Interviewer: A tryptophan set among arginines marks this site on large ribosomal subunit protein eL31, from TACK group archaea. The binder is an antibody Fv.

The target sequence: MEERLLVIPLKRAYYYTRWRRVEKAVKLLKEKVAKHMKAKEVKLSTAVNEALWSRGAQKPPRRLEVKAVKDEDGVVWVRLQSEETS

The starting design: VH: QVQLVQSGAEVKKPGSSVKVSCKASGGTSDDVEYSWVRQAPGQGLEWMGGITPIYGRANYAQKFQGRVTITADESTSTAYMELSSLRSEDTAVYYCARMEVDFDSDDEDESPVKLIWGQGTTVTVSS VL: QSALTQPASVSASPGQSITISCTGTSSDFRDDYLVSWYQQHPGKAPKLLIFDVNLRPSGVSHRFSGSKSGNTASLTISGLQAEDEADYYCSSGEGIMNLVFGTGTKVTVL

Predicted starting complex, target first:
């Protein structure tokens, strides 16, 4: 298992009209993590999804501090660094 | 290399409508946004509205709400703006603009957007 | 909706630097709005010059730079050249949606 702590900038999600921002933030997070981890697939924890949507559809966080864990099959799970997982 | 080509100049009478087209060619993305901006003679730029074609969702400036309709045809990569109840003060050049965002760019000092404008369509409203 | 305020004109000699201001209200410069700059030569469509305060599109000269402080954005043109003679507009909004444009600044190269 490979594990990394990452800070993912999400500011570019704000380059779209406000109702599209969270969908673009999700896409951007997955693409950036996939690149960093050379992942075959990226999955987001419930806590990560809740953080992205926490201020509604129009104000995703501009960056997110995550822990990415890659399994032997190349699937990466993304959790908040603050997330209770132990 | 995307190009936007707009329909030709129009002369209209007060009270009529005009529909301007904006065709994109050479584009590779369908996840784009179009905007319509006009410029009256000797005046500045004024935003009218825009559309996100993959969702068919238009947004309008308050000033034009009720008079403007913006649509898109994904199969032809064409956006449309129709302005009704024309008045002499609607005489202007009407521009479309198309934007897409490159999420793969890593250069944080360079703009990740590709934004291009059509050549403009002159609409003259006179009695 | 009031336009953003720009000086009507600015002039300088070739090689000099100029700065164009763009001032609005706090509602014009909401924290989720983006400030951009456009160049427009006579009879031509506008061209994106600066996106999101200070980002240059590919192919735009490094002579153009942008900044923002409070409710004022600025465009600086260094090493002024004859082809820089044009109208310049700032905007604020959501990418290319919900835009408010500035009043425009005519730049003259002496």

How should we read the comparisons?

Designer: The structures are predicted, and every binding verdict is computed from them rather than measured. Each mutant is compared with the parent, the best design so far. Numbering is sequential along each chain. Binder residues are marked VH or VL; the rest, like that tryptophan, W19, are the target's.

Interviewer: VH Y55 hydrogen-bonds to E23, while VL D32 rests against Y14 and R21, making a salt bridge and backbone hydrogen bond with the latter. Would you expect VH Y55F with VL D32E to help engagement?

Designer: No, the pair is predicted to hinder it. The phenylalanine lies against R20 and the glutamate still touches Y14 and R21, but those polar bonds disappear. Either substitution could be responsible.

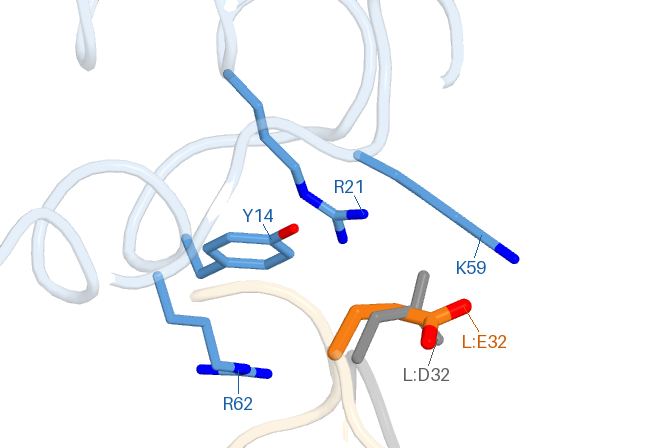
VL D32E near target Y14, R21, K59 and R62, with the old side chain gray, the new one orange and target residues blue. Here and below, any dashes link polar atoms that lie close in one sampled model; the description keeps to bonds found in a majority of the models.

Interviewer: VL R30 sits near the similarly charged R18. Does VL R30D raise, lower or preserve binding?

Designer: It lowers predicted binding. The aspartate finds no stable partner, and the binder shifts, bringing VH D31 against K11. Reversing a charge does not guarantee a salt bridge.

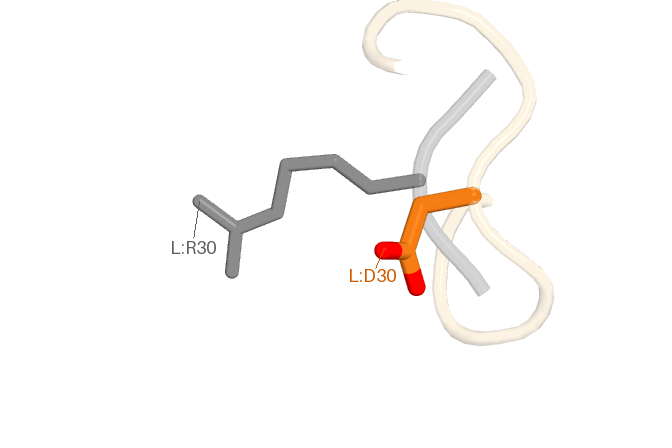
VL R30D, with the old binder overlaid on the new pose and no target residue near enough to draw.

Interviewer: VH D31 forms salt bridges with R20 and K24, and VL D31 has a backbone hydrogen bond with R62. What follows from VH D31E plus VL D31Y?

Designer: Reduced binding, in the model. Neither new residue holds a consistent contact. Losing those polar links probably hurts, though their effects cannot be separated.

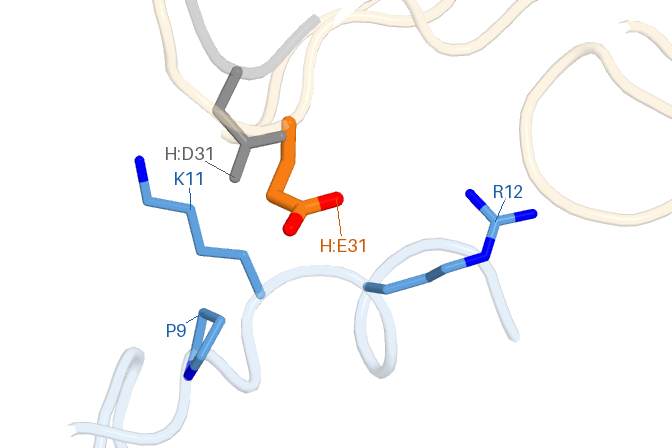
VH D31E with target P9, K11 and R12, the old binder overlaid on the new pose.

Interviewer: VH D104 lies close to another acid, E31. Would VH D104T bind better or worse than the parent?

Designer: Better, by prediction, so it becomes the parent. Threonine makes no lasting contact, which suggests the gain comes from removing repulsion. Even a strongly basic target has acidic spots.

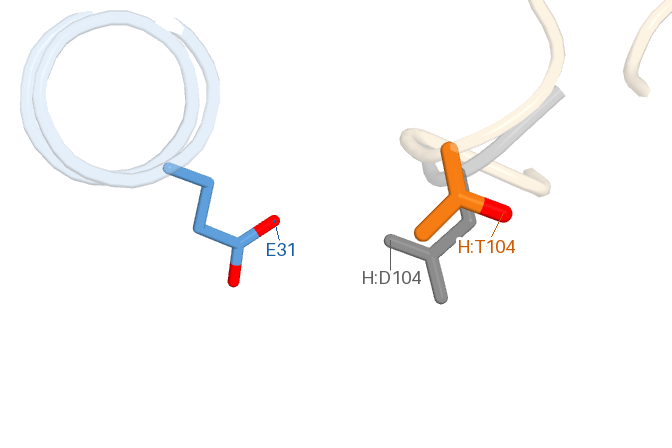
VH D104T beside target E31.

Interviewer: VH D102 initially has a backbone hydrogen bond with R12, but nothing steady in this parent. Would you keep or drop VH D102K?

Designer: Drop it; predicted binding suffers. The lysine shows that backbone bond and VH F103 meets K27, so contacts don't explain the loss. Added positive charge may be unwelcome on this basic surface.

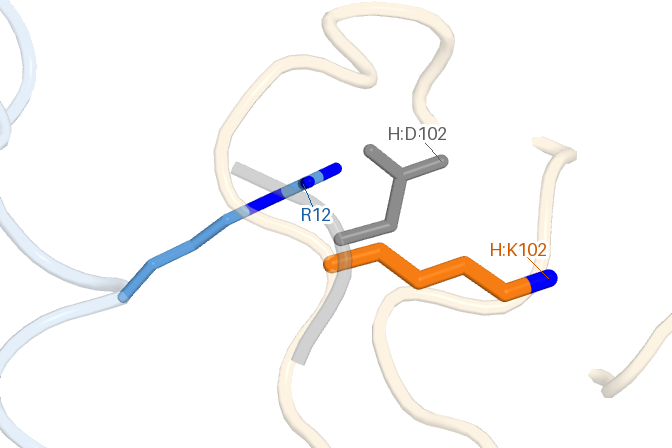
VH D102K beside target R12.

Interviewer: VH T52 starts out against R20, one of many contacts not consistently seen in this parent. Framework residue VL F51 still leans on Y15. Should VH T52D with VL F51L help?

Designer: No, it should hinder engagement severely. The modelled binder sits differently, the aspartate has no regular partner, and leucine only grazes Y15. Lost aromatic packing or the new charge could be to blame.

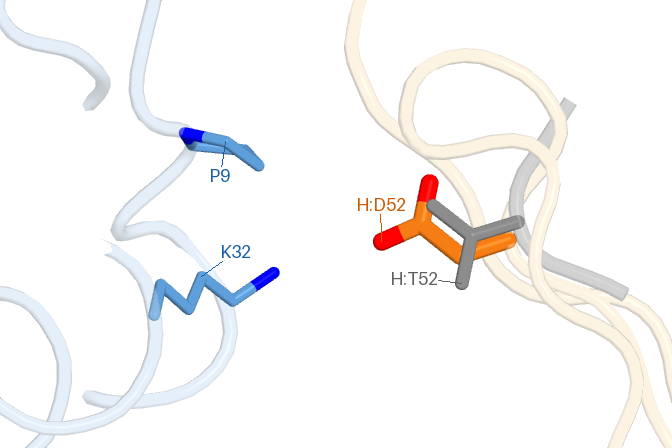
VH T52D with target P9 and K32, the old binder overlaid on the new pose.

Interviewer: VH E33 originally pairs with R20, though neither it nor VH N59 has a firm contact now. What does VH E33L with VH N59S do to binding?

Designer: It lowers it, the prediction says. The pose shifts, with leucine brushing Y16 and T17, serine brushing W19, and VH Y55 meeting R20. Removing an acid near R20 may matter, but this pair cannot establish that.

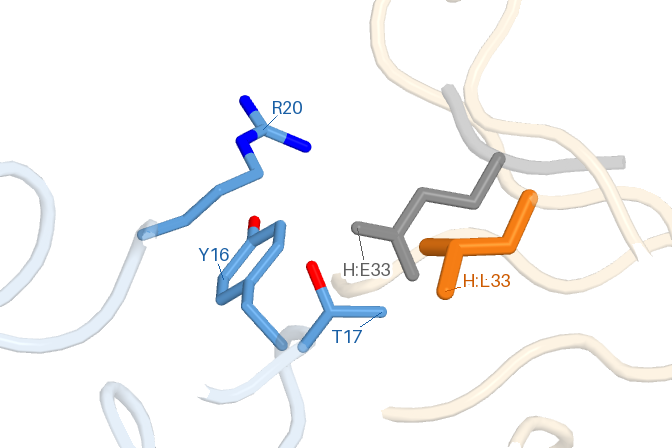
VH E33L near target Y16, T17 and R20.

Interviewer: At that same glutamate, how would you summarise VH E33H alone?

Designer: Greatly reduced binding is predicted. Histidine settles against T17 in a shifted pose, where VH Y55 meets R20, VH F103 meets K27 and VL D32 pairs with R18. These contacts apparently cannot replace an acid near R20.

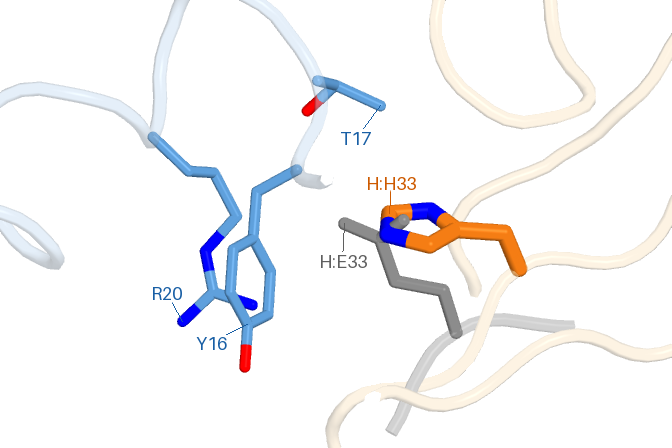
VH E33H near target Y16, T17 and R20.

Interviewer: VL Y33 hydrogen-bonds to R18 at the start, but not reliably in the parent. Is VL Y33S better or worse?

Designer: Worse than the parent, as modelled. Serine finds no stable contact, although VL D32 gains a salt bridge with R18. The contacts leave the loss unexplained; perhaps the ring supports CDR-L1.

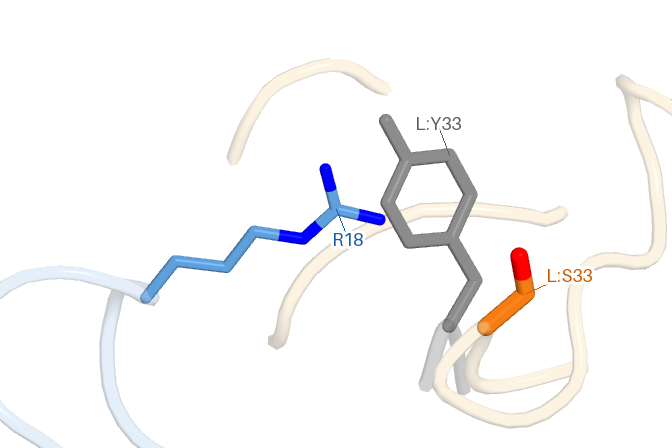
VL Y33S near target R18.

Interviewer: VH R57 originally lies against W19, with no persistent contact in the parent. Keep or drop VH R57M?

Designer: Drop it; computed binding weakens. Methionine does lie against W19, so the contacts offer no clear cause.

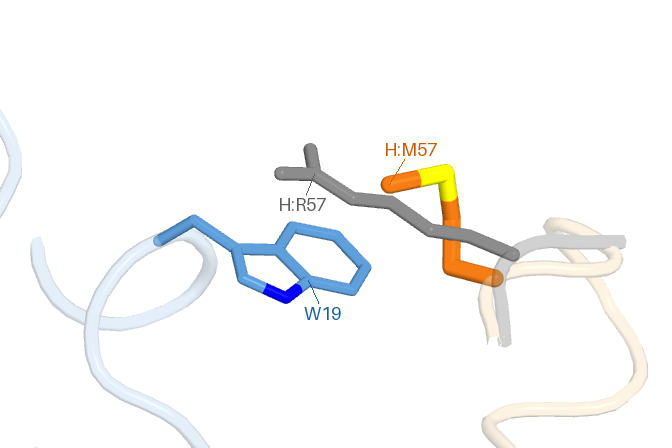
VH R57M beside target W19.

Interviewer: VH D106 initially bridges to K32 and K35, and VL R30 sits near R18, though neither does so consistently here. Would VH D106Y with VL R30Y help?

Designer: No, it is predicted to hinder engagement badly. The mutant cannot be placed reliably on the target, so there are no new contacts to interpret. Losing the acid near the lysines is one possible cause.

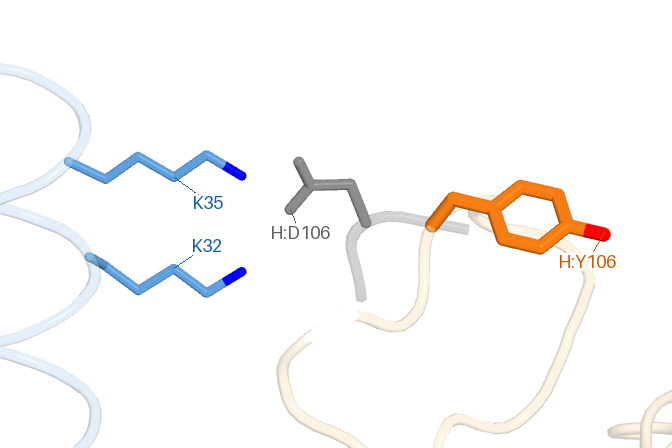
VH D106Y near target K32 and K35, with the mutant overlaid on the parent's pose.

Interviewer: At the start, VH Y55 bonds to E23, while VL D52 pairs with K11 and bonds to Y15. Neither holds steady in the parent. Does VH Y55S with VL D52Y raise, lower or preserve binding?

Designer: It lowers predicted binding sharply, and no trustworthy arrangement emerges. Removing a ring from CDR-H2 or crowding one into CDR-L2 could be responsible.

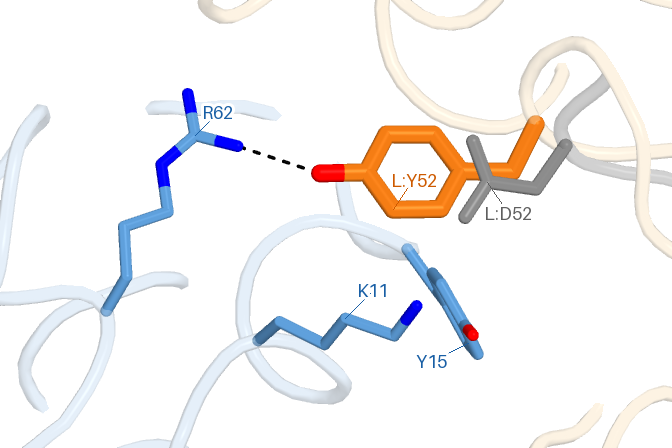
VL D52Y near target K11, Y15 and R62.

Interviewer: Neither VH D30 nor VH F103 has a settled contact in the parent, though the ring originally touches Y16, K24, K27 and L28. What is the consequence of VH D30S with VH F103L?

Designer: Enhanced binding is predicted, and both carry forward. The pose shifts: leucine nestles among R12, Y16, K27 and L28, with a backbone hydrogen bond to R12, and VH T104 meets E31. Serine has no regular partner. Leucine may fit that patch better, but neither substitution is tested alone.

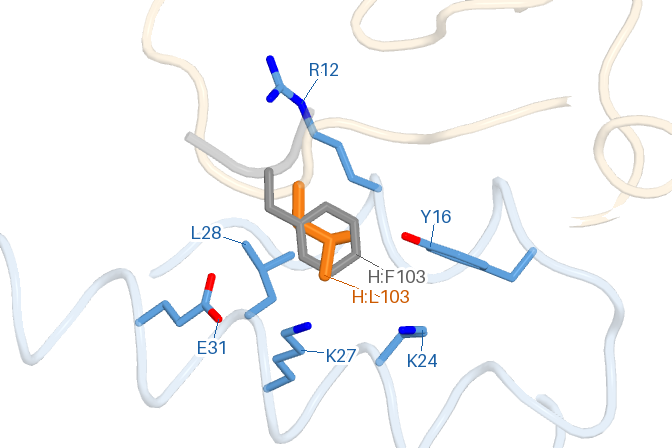
VH F103L among target R12, Y16, K24, K27, L28 and E31.

Interviewer: VH T52 now rests against W19 and R20. Would VH T52V bind better or worse?

Designer: Better, by prediction, making it the new parent. Valine keeps both contacts. Hydrogen bonds involving backbone appear between VH E33 and T17 and between VH T104 and K32, while VH L103 loses its bond to R12. Swapping a hydroxyl for a methyl probably suits the tryptophan ring and the arginine's hydrocarbon stem.

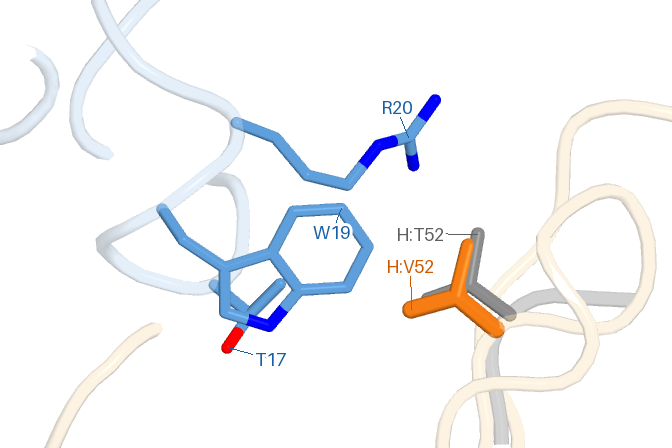
VH T52V near target T17, W19 and R20.

Interviewer: VH E33 now touches Y16 and T17, bonds to the T17 backbone and pairs with R20. Keep or drop VH E33D?

Designer: Drop it; modelled binding suffers. Aspartate retains only the salt bridge. VH T104 gains contacts, but VH D107 and VL D52 lose hydrogen bonds to R12 and Y15, respectively. Together with the leucine and histidine mutants, this suggests that both charge and reach matter.

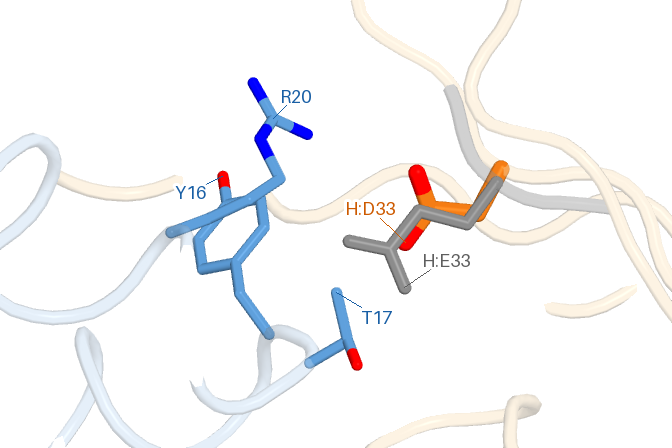
VH E33D near target Y16, T17 and R20.

Interviewer: VH T104 touches E31 and has a backbone hydrogen bond with K32. Would you expect VH T104Y to help?

Designer: No, predicted engagement seems unaffected, so threonine stays. Tyrosine lies against L28 and E31, but the K32 bond goes and VH L103 leaves K27. Avoiding negative charge here seems more important than size.

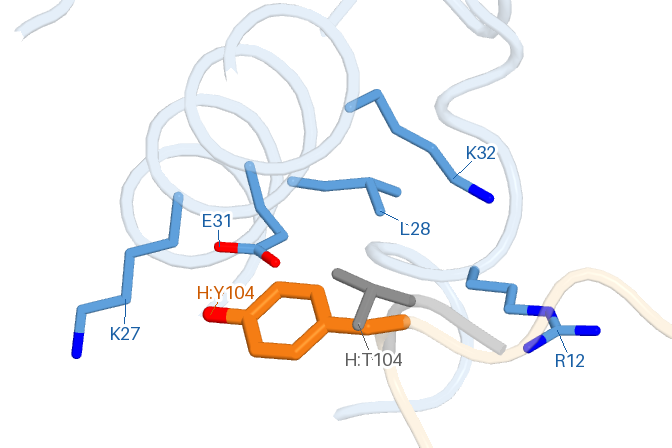
VH T104Y near target R12, K27, L28, E31 and K32.

Interviewer: VH P112 sits against R12 and Y15. Does VH P112V raise, lower or preserve binding?

Designer: It roughly preserves it in the model, and proline stays. Valine touches only R12. VH S105 and VL D52 lose hydrogen bonds while VH L103 and VH T104 gain some, so the changes may cancel.

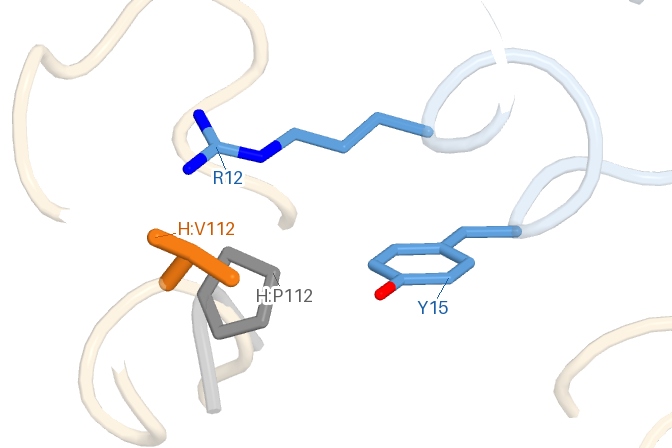
VH P112V beside target R12 and Y15.

Interviewer: VH V101 presses against Y15 and Y16. How would you summarise VH V101A?

Designer: Reduced binding is expected. Alanine keeps Y16 and adds a backbone hydrogen bond there, but loses Y15, which VH V113 now touches as CDR-H3 contacts rearrange. A lone methyl is probably too small to span both rings.

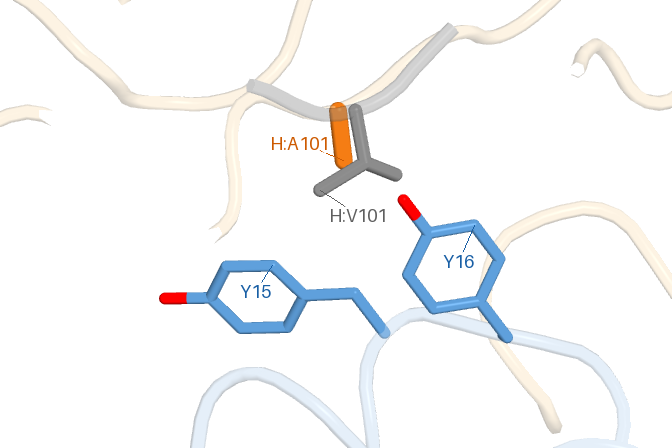
VH V101A beside target Y15 and Y16.

Interviewer: Which design comes out best overall?

Designer: The one carrying VH D30S, T52V, F103L and D104T. It is predicted to bind far better than the starting design, with a confidently modelled interface.

Its sequence: VH: QVQLVQSGAEVKKPGSSVKVSCKASGGTSSDVEYSWVRQAPGQGLEWMGGIVPIYGRANYAQKFQGRVTITADESTSTAYMELSSLRSEDTAVYYCARMEVDLTSDDEDESPVKLIWGQGTTVTVSS VL: QSALTQPASVSASPGQSITISCTGTSSDFRDDYLVSWYQQHPGKAPKLLIFDVNLRPSGVSHRFSGSKSGNTASLTISGLQAEDEADYYCSSGEGIMNLVFGTGTKVTVL

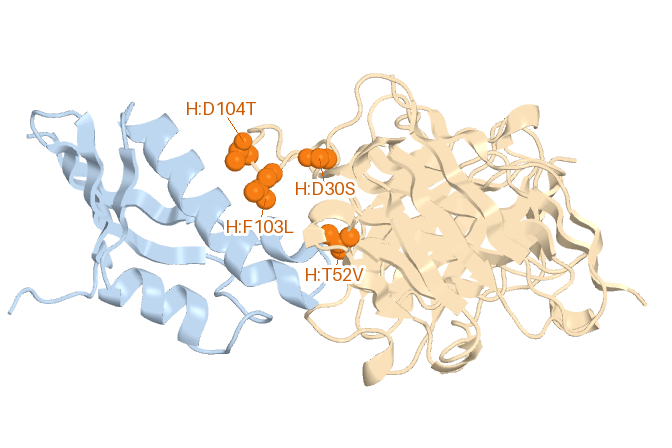
The whole final complex, with the target pale blue, the binder pale orange and side chains that differ from the start as orange spheres.

Interviewer: So what does this target want from a binder?

Designer: The predictions favor acids facing its basic residues: VH D31 at R20 and K24, VH D106 at K32 and K35, VL D32 at R21, VL D52 at K11 and VL E94 at R18. Those rest on modelled contacts or paired substitutions. The evidence is more direct for VH E33, where glutamate reaches both R20 and T17.

They also favor moderately sized nonpolar side chains: VH V52 against W19 and R20, VH V101 across Y15 and Y16, and probably VH L103 by Y16 and L28. VH position 104, facing E31, prefers a neutral residue, either threonine or tyrosine.

They argue against an acid beside E31, lysine at VH position 102, and shortening VH E33 or VH V101. They also favor leaving VH R57, VL R30 and VL Y33 alone, even though the contacts do not fully explain why.